# Fitting a nanobody to the aromatic face of a cold shock protein

Exposed aromatic rings on a β-sheet pose a problem of shape. They offer a broad hydrophobic surface, but a binder has to cover them closely while accommodating the polar and charged groups around them. The target here, a CspA-family cold shock protein from Tardiphaga, presents such a face.

Target sequence: MSDNLTNDGTVFIDGIQAGPVFYWLTLVEETGSVIAEGCISASEELMLRIAASEQVKLQLDEGPTFSLEIEGGASGTRWIRLSKL

Starting nanobody (VHH) sequence: QVQLQESGGGLVQAGGSLRLSCAASGRTDLILAVGWFRQAPGKEREFVATVLTDSGETVYADFVKGRFTLSRDNAKNMVYLQMNSLKPEDTAVYYCGALARRSSSSLSKPSVYWGQGTQVTVSS

In silico complex, binder last:
């Protein structure tokens, strides 16, 4: 259970696998579409691609996939929110 | 690579205040994010407040609603959580947590490091 909240994951941009991230997430107690929030860490190159895109998804370590939205941060470490597809 | 030590917990009446401290040591130059989390008995650990070290940005959980303020002293490698208007539901063990690279290599995968926790008890 806890491994799905802190682990390596895979980012997809426009449906195409773009690369790995490390995530450190906490579940959100809301009834809306947002299910988790926290940090991701990735190469600066991948993070620039993520930040430039509107169709970004994160697959948790061999688990479910969610829509990813950047909320803050800079460079290789960003605060994000995950939402149900 | 990183050690975290919390202090400042205790027993306080509802409406009171506490200030928690987190002292970071070791390879603190590798820290990417550091902040506060809490865990009440029978519950999962939940996010309270975090600062992203590169940007300096501070993020708070929605339940904080302005009652807590995270601050830091970079020269001393200290992170503080000022908790005001405390409620019984704030009772929990508060942990300092950090996301940090495992080595100076930009290719190294990060890890999460935790302190021992400090108990906060808010009585009605």
């Amino acid at each position: 259970m806890s491994d799905n909240l802190t682990n390596d994951g895979t980012v997809f941009i426009d449906g195409i696998q773009a690369g790995p991230v490390f995530y450190w997430l906490t579940l959100v107690e809301e009834t809306g579409s947002v299910i988790a929030e926290g940090c991701i860490s990735a190469s600066e190159e991948l993070m620039l691609r993520i930040a430039a895109s509107e169709q970004v998804k994160l697959q948790l370590d061999e688990g479910p996939t969610f829509s990813l939205e950047i909320e803050g941060g800079a460079s290789g470490t960003r605060w994000i929110r995950l939402s149900k597809l | 690579q990183v050690q975290l030590q919390e202090s400042g917990g205790g027993l306080v009446q509802a409406g009171g205040s506490l200030r928690l401290s987190c002292a970071a040591s070791g390879r603190t130059d590798l820290i990417l994010a550091v902040g506060w989390f809490r865990q009440a008995p029978g519950k999962e650990r939940e996010f309270v407040a975090t600062v992203l070290t590169d940007s300096g940005e501070t993020v708070y959980a929605d339940f904080v609603k302005g009652r807590f303020t995270l601050s830091r002293d970079n020269a001393k490698n200290m992170v503080y959580l000022q908790m005001n208007s405390l409620k019984p539901e704030d009772t929990a063990v508060y942990y300092c947590g950090a996301l940090a690279r495992r080595s100076s290599s930009s290719l190294s995968k990060p890890s999460v490091y935790w302190g021992q926790g400090t108990q906060v008890t808010v009585s009605s």

Residues are numbered sequentially along each chain, not by an antibody scheme. All structures and binding outcomes here come from computation, and none is measured.

In the starting model, binder F37, L99, V112 and W114 gather around target W24, while binder L99 and P110 meet target F22. Binder F47, T50, L52 and V59 cover target W79. Salt bridges join binder K109 to target D8 and binder D62 to target R81. Each mutant is made from, and compared with, the best design so far, called the template.

## CDR2 beside target G73 and W79

The interface with the target after S55→F is predicted to be much less stable. In the template, this CDR2 serine rests against G73 in a target loop, whereas the mutant has no reliable modelled binding mode. A small polar residue can sit close to a glycine backbone, and a phenyl ring may be too bulky to do so.

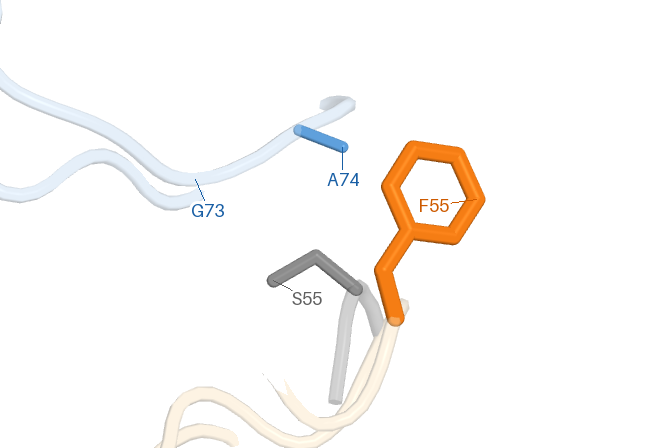
S55→F beside target G73 and A74, with the old side chain in gray, the new one in orange and target residues in blue. The close-ups each come from a single predicted structure, whose polar contacts are dashed; the discussion ignores those that don't recur across predictions.

Applied to this binder, T50→Q is predicted to be strongly detrimental to binding. T50, also in CDR2, lies against target W79, but with glutamine the complex cannot be modelled with confidence. The longer side chain may crowd the indole ring or bury an amide that lacks hydrogen-bond partners.

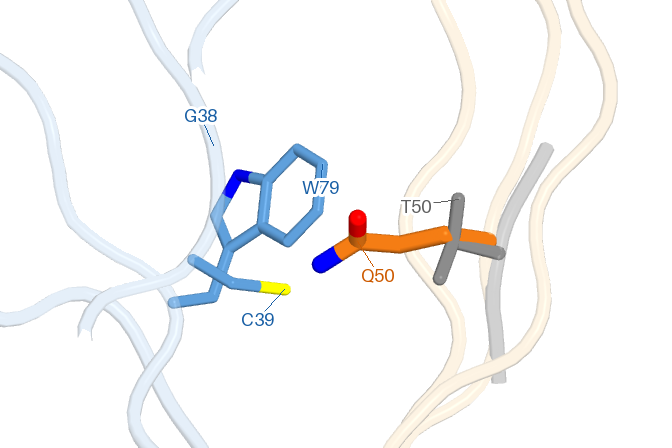
T50→Q near target G38, C39 and W79, with the mutant laid onto the template's pose.

## CDR3 and CDR1 on the target W24 side

With V112→A on the binder, predicted binding drops far below that of the template. This CDR3 valine touches target T6 and W24, and alanine retains only W24. The mutant also loses an unfavorable proximity between binder E46 and target E29, but any relief appears to be outweighed by the reduced hydrophobic cover.

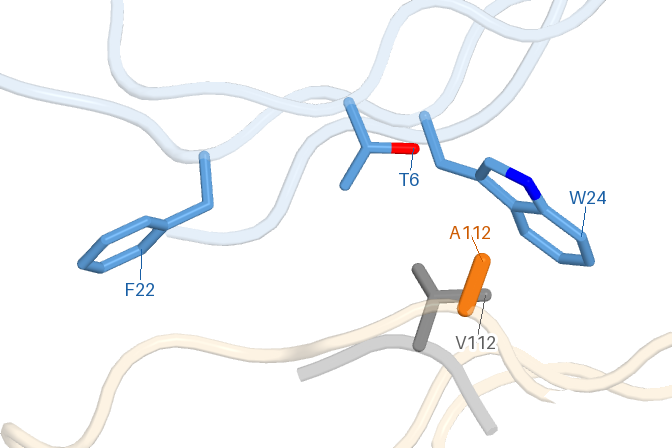
V112→A with target T6, F22 and W24.

Given V34→I, the mutant is expected to surpass the template in binding. Neither residue at this CDR1 position makes a persistent contact with the target, so the contacts do not explain the gain. The extra methylene might improve packing within the nanobody and steady its binding surface. I34 is carried forward.

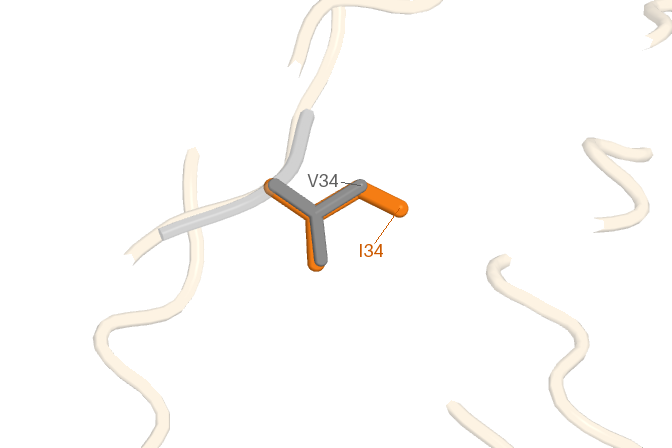
V34→I, with no target residue near enough to be drawn.

For G97→N, the prediction is much worse binding. G97 in CDR3 only grazes target W24, and the asparagine mutant yields no dependable pose. Glycine has no side chain, so it may leave room for the target's ring or permit a backbone shape that other residues resist.

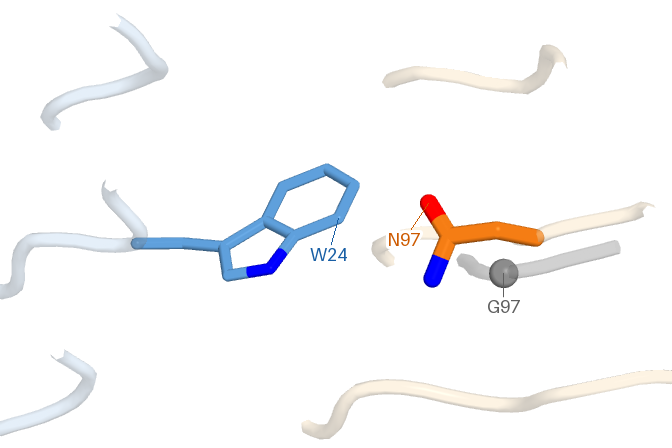
G97→N next to target W24.

Within the binder that now carries I34, V112→A decreases the predicted affinity. Here valine and alanine both pack against target W24, so no lost partner accounts for the result. Alanine presumably covers the ring less fully, and the direction agrees with the earlier result for this mutation.

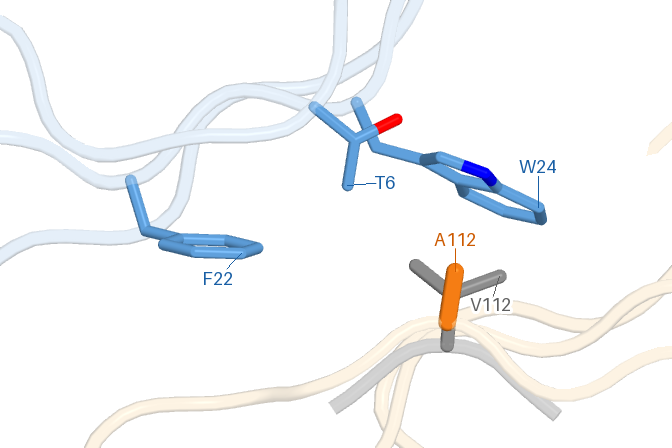
V112→A in the I34 background, with target T6, F22 and W24.

The modelled interface after L99→P is far less stable. The CDR3 leucine lies across target F22 and W24, and no credible complex emerges with proline. Proline has a shorter reach, restricts the backbone and lacks an amide hydrogen, any of which could disturb the loop's fit to the rings.

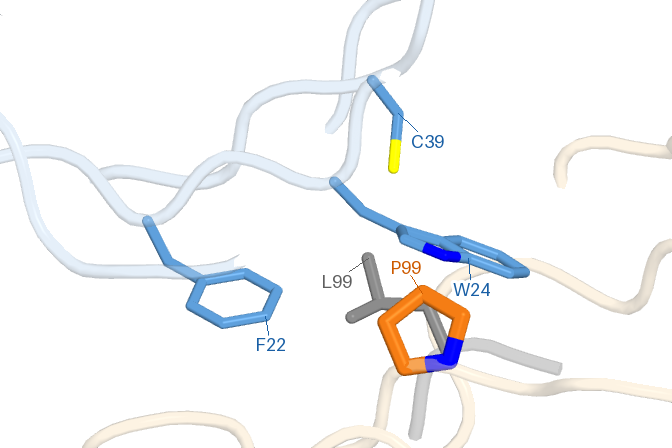
L99→P facing target F22, W24 and C39.

At the same position, L99→M is predicted to benefit binding. Methionine keeps the contacts with target F22 and W24 and extends to C39, while binder V112 gains a contact with F22. A flexible, unbranched hydrophobic chain probably follows this surface better than leucine does, and its polarizable sulfur suits aromatic neighbors. M99 joins I34 in the template.

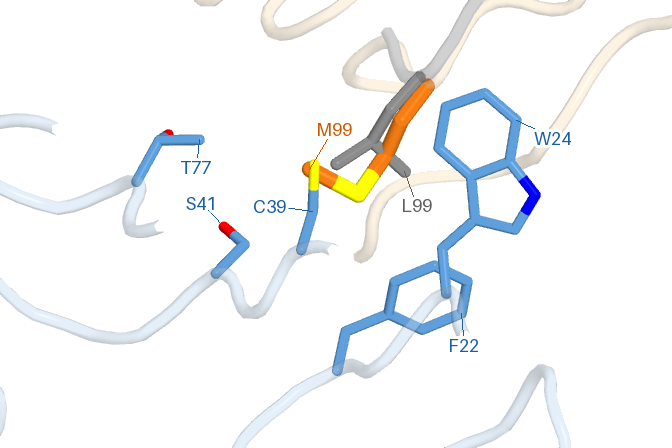
L99→M among target F22, W24, C39, S41 and T77.

G97→L sends computed binding sharply down. The glycine's glancing contact with target W24 gives way to a complex that cannot be placed reliably. Since a hydrophobic residue fares as poorly as polar asparagine, the difficulty more likely lies in space or backbone geometry than in polarity.

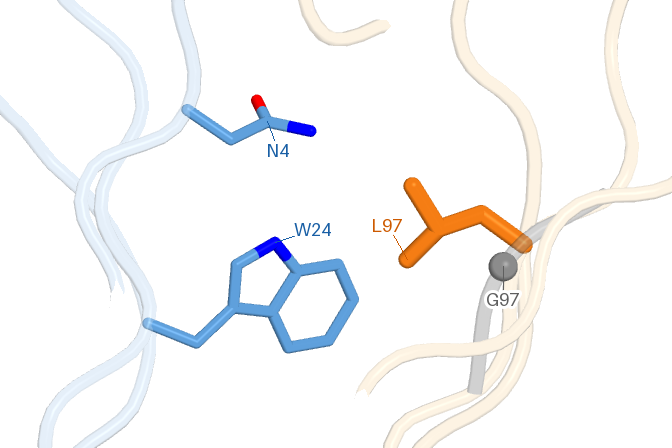
G97→L with target N4 and W24.

Given K109→G, the mutant is expected to fall far short of the template in binding. This CDR3 lysine both packs against target D8 and forms a salt bridge with it, whereas glycine has no lasting target contact. Loss of the charge pair is the simplest explanation, although a more flexible loop could contribute.

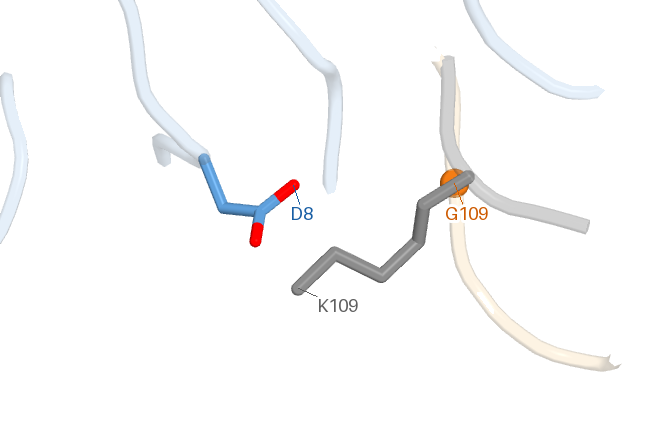
K109→G opposite target D8.

V112→L is likely to bind much worse. In the current template, V112 sits against target T6, F22 and W24, but leucine leaves the binding mode unresolved. Together with the alanine results, this suggests a closely fitted position, where alanine is too small and leucine is too long or branches in the wrong place.

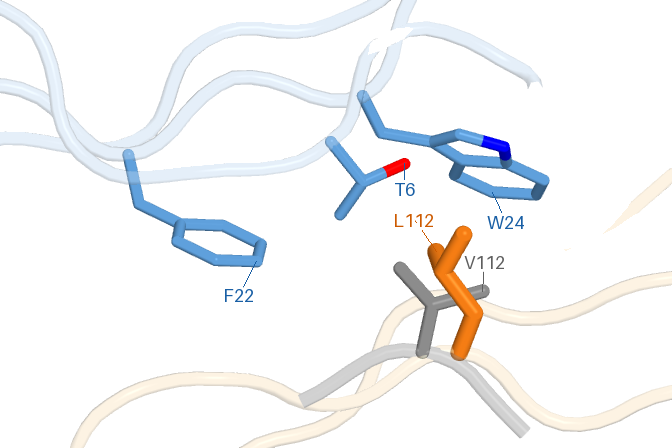
V112→L against target T6, F22 and W24.

## The target S75 loop and the surroundings of W24

Within CDR2, D54→E leaves the predicted affinity about the same. Aspartate only brushes target A74, S75 and T77, while the longer glutamate hydrogen-bonds to both the backbone and the side chain of T77. Such bonds may do little more than repay the cost of displacing water and ordering a flexible side chain. The template keeps D54.

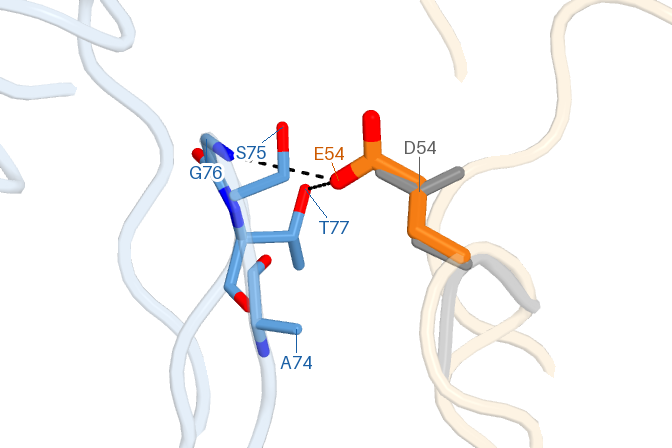
D54→E alongside target A74, S75, G76 and T77.

After G97→Q, the interface is predicted to be much less stable. As with asparagine and leucine, the light touch of glycine on target W24 is replaced by an uncertain pose. Placing the amide on a longer, more flexible chain does not appear to solve the problem.

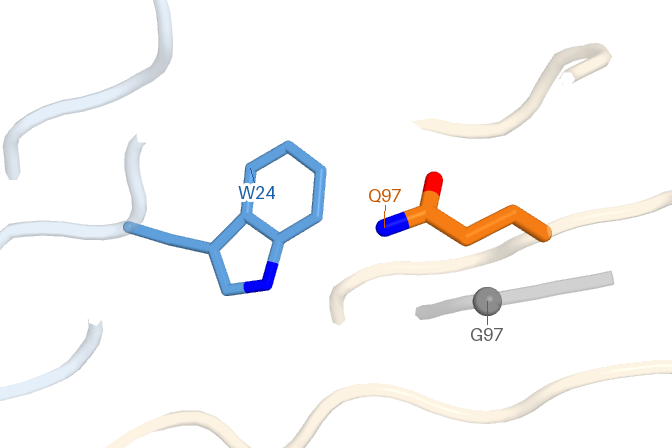
G97→Q near target W24.

Applied to CDR1, A33→G is predicted to be highly detrimental to binding. The alanine makes only marginal contact with target W24 and C39, yet the glycine mutant has no well-defined complex. Those contacts hardly explain so large an effect. The methyl group may fill a small gap, or alanine may help to hold the backbone in shape.

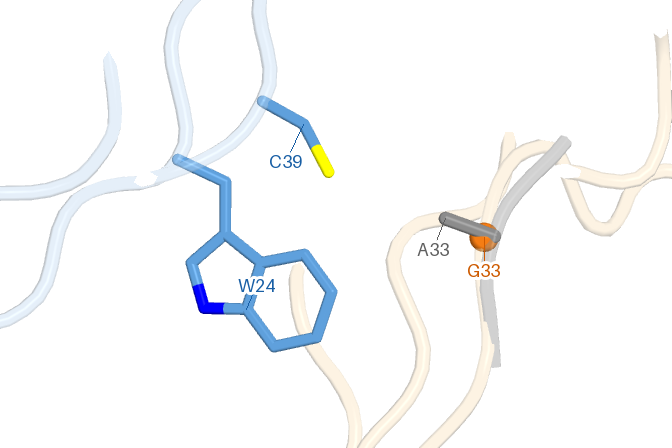
A33→G with target W24 and C39.

## Packing around target W79 and W24

With V59→F on the binder, predicted binding rises above that of the template. This CDR2 valine contacts only target W79, whereas phenylalanine keeps W79 and also reaches E71 and G72. Elsewhere, binder M99 picks up target S41. A broad, flat ring seems well suited to spanning the indole and the neighboring strand. F59 is retained alongside I34 and M99.

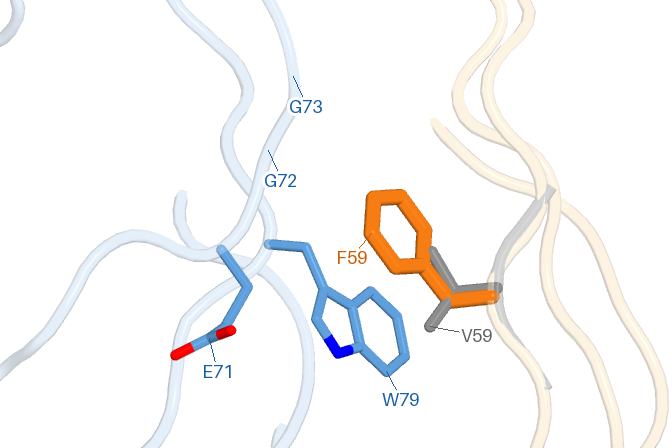
V59→F with target E71, G72, G73 and W79.

Given F59→L, the mutant is expected to bind far less well than the new template. Leucine still touches target W79 but gives up E71 and G72, and binder M99 loses target S41. This largely restores the contact pattern of valine, suggesting that the position rewards the reach and flatness of a ring more than hydrophobicity alone.

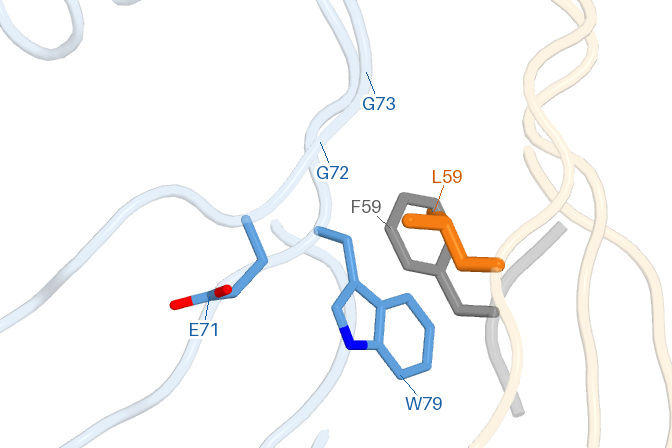
F59→L with target E71, G72, G73 and W79.

For V112→D, the forecast is worse binding. Aspartate hydrogen-bonds to target T6 and still packs against T6 and W24, but it loses F22. Binder R45 and W114 gain contacts with target D3 and N4, respectively, while binder M99 loses target S41. The additions probably do not offset the cost of putting a carboxylate where valine covers aromatic rings.

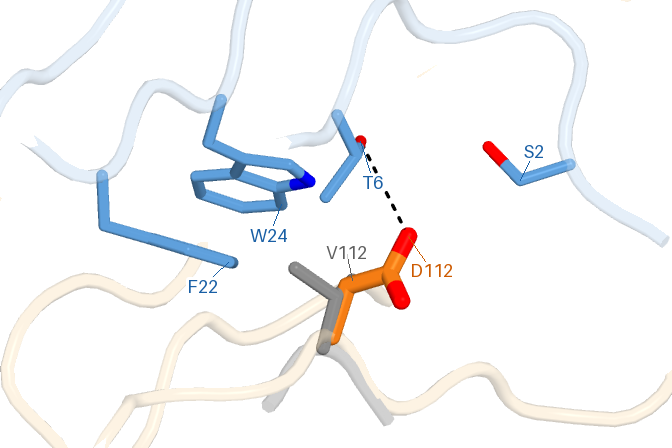
V112→D among target S2, T6, F22 and W24.

Within the binder, G97→M greatly decreases the predicted affinity. This mutant does yield a pose, in which methionine packs against the target W24 that glycine merely skims. Binder F47 and T50 also come to touch W24, but binder F47, M99 and K109 lose target E37, S41 and F22, respectively. The added bulk seems to rearrange the interface, consistent with a shortage of room for every replacement tried here.

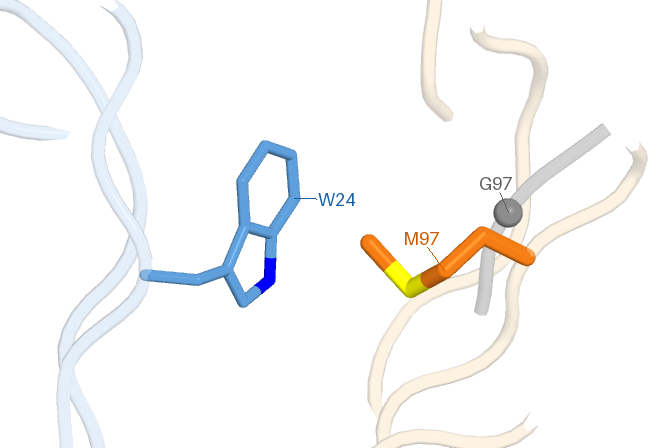
G97→M against target W24.

The interface after T50→G is predicted to be about as stable as before. Glycine gives up the threonine's contact with target W79, and binder M99 again loses target S41, so neither contact appears essential. Set beside the glutamine result, this suggests that position 50 tolerates a gap more readily than a longer polar side chain. The template keeps T50.

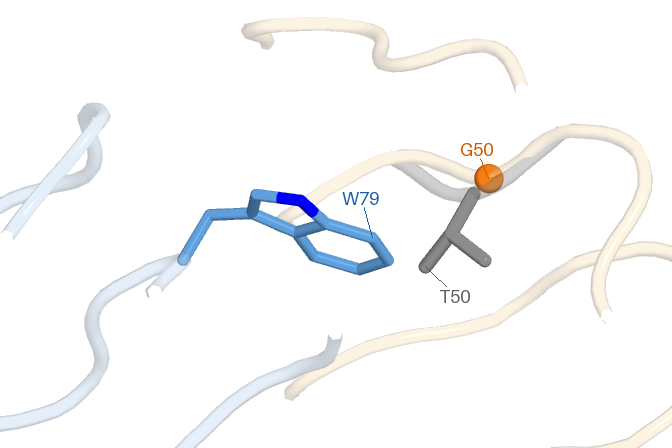
T50→G beside target W79.

## The interface as a whole

The best design carries V34→I/V59→F/L99→M. It is predicted to bind far better than the starting nanobody, and its interface is modelled with confidence.

Final sequence: QVQLQESGGGLVQAGGSLRLSCAASGRTDLILAIGWFRQAPGKEREFVATVLTDSGETFYADFVKGRFTLSRDNAKNMVYLQMNSLKPEDTAVYYCGAMARRSSSSLSKPSVYWGQGTQVTVSS

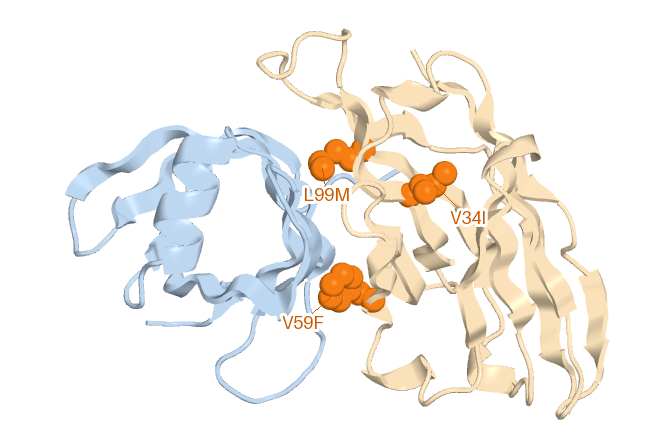
The whole final complex, with the target in pale blue, the binder in pale orange and the side chains that differ from the start as orange spheres.

The predictions favor a binder that closely covers both aromatic patches of this target. Over target F22 and W24, they favor a flexible methionine at binder position 99 and a compact valine at 112, accompanied by binder F37, P110 and W114. Over target W79, they favor a phenylalanine at binder position 59 that also reaches target E71 and G72, with binder F47 and L52 completing the cover. At the rim, they favor keeping binder K109 paired with target D8, and away from direct contact they prefer isoleucine to valine at binder position 34.

Small residues matter as well. The modelled interface does best with glycine at binder position 97, alanine at 33 and serine at 55, and it accepts either threonine or glycine at 50. The predictions argue against any side chain tried at 97, a bulky ring at 55, glutamine at 50, leucine at 59, proline at 99, and glycine at 33 or 109. At 112, they disfavor smaller, larger and acidic replacements alike. New hydrogen bonds from binder positions 54 and 112 bring no predicted gain, so the results favor extending well-fitted nonpolar contact while leaving the tight spaces uncrowded.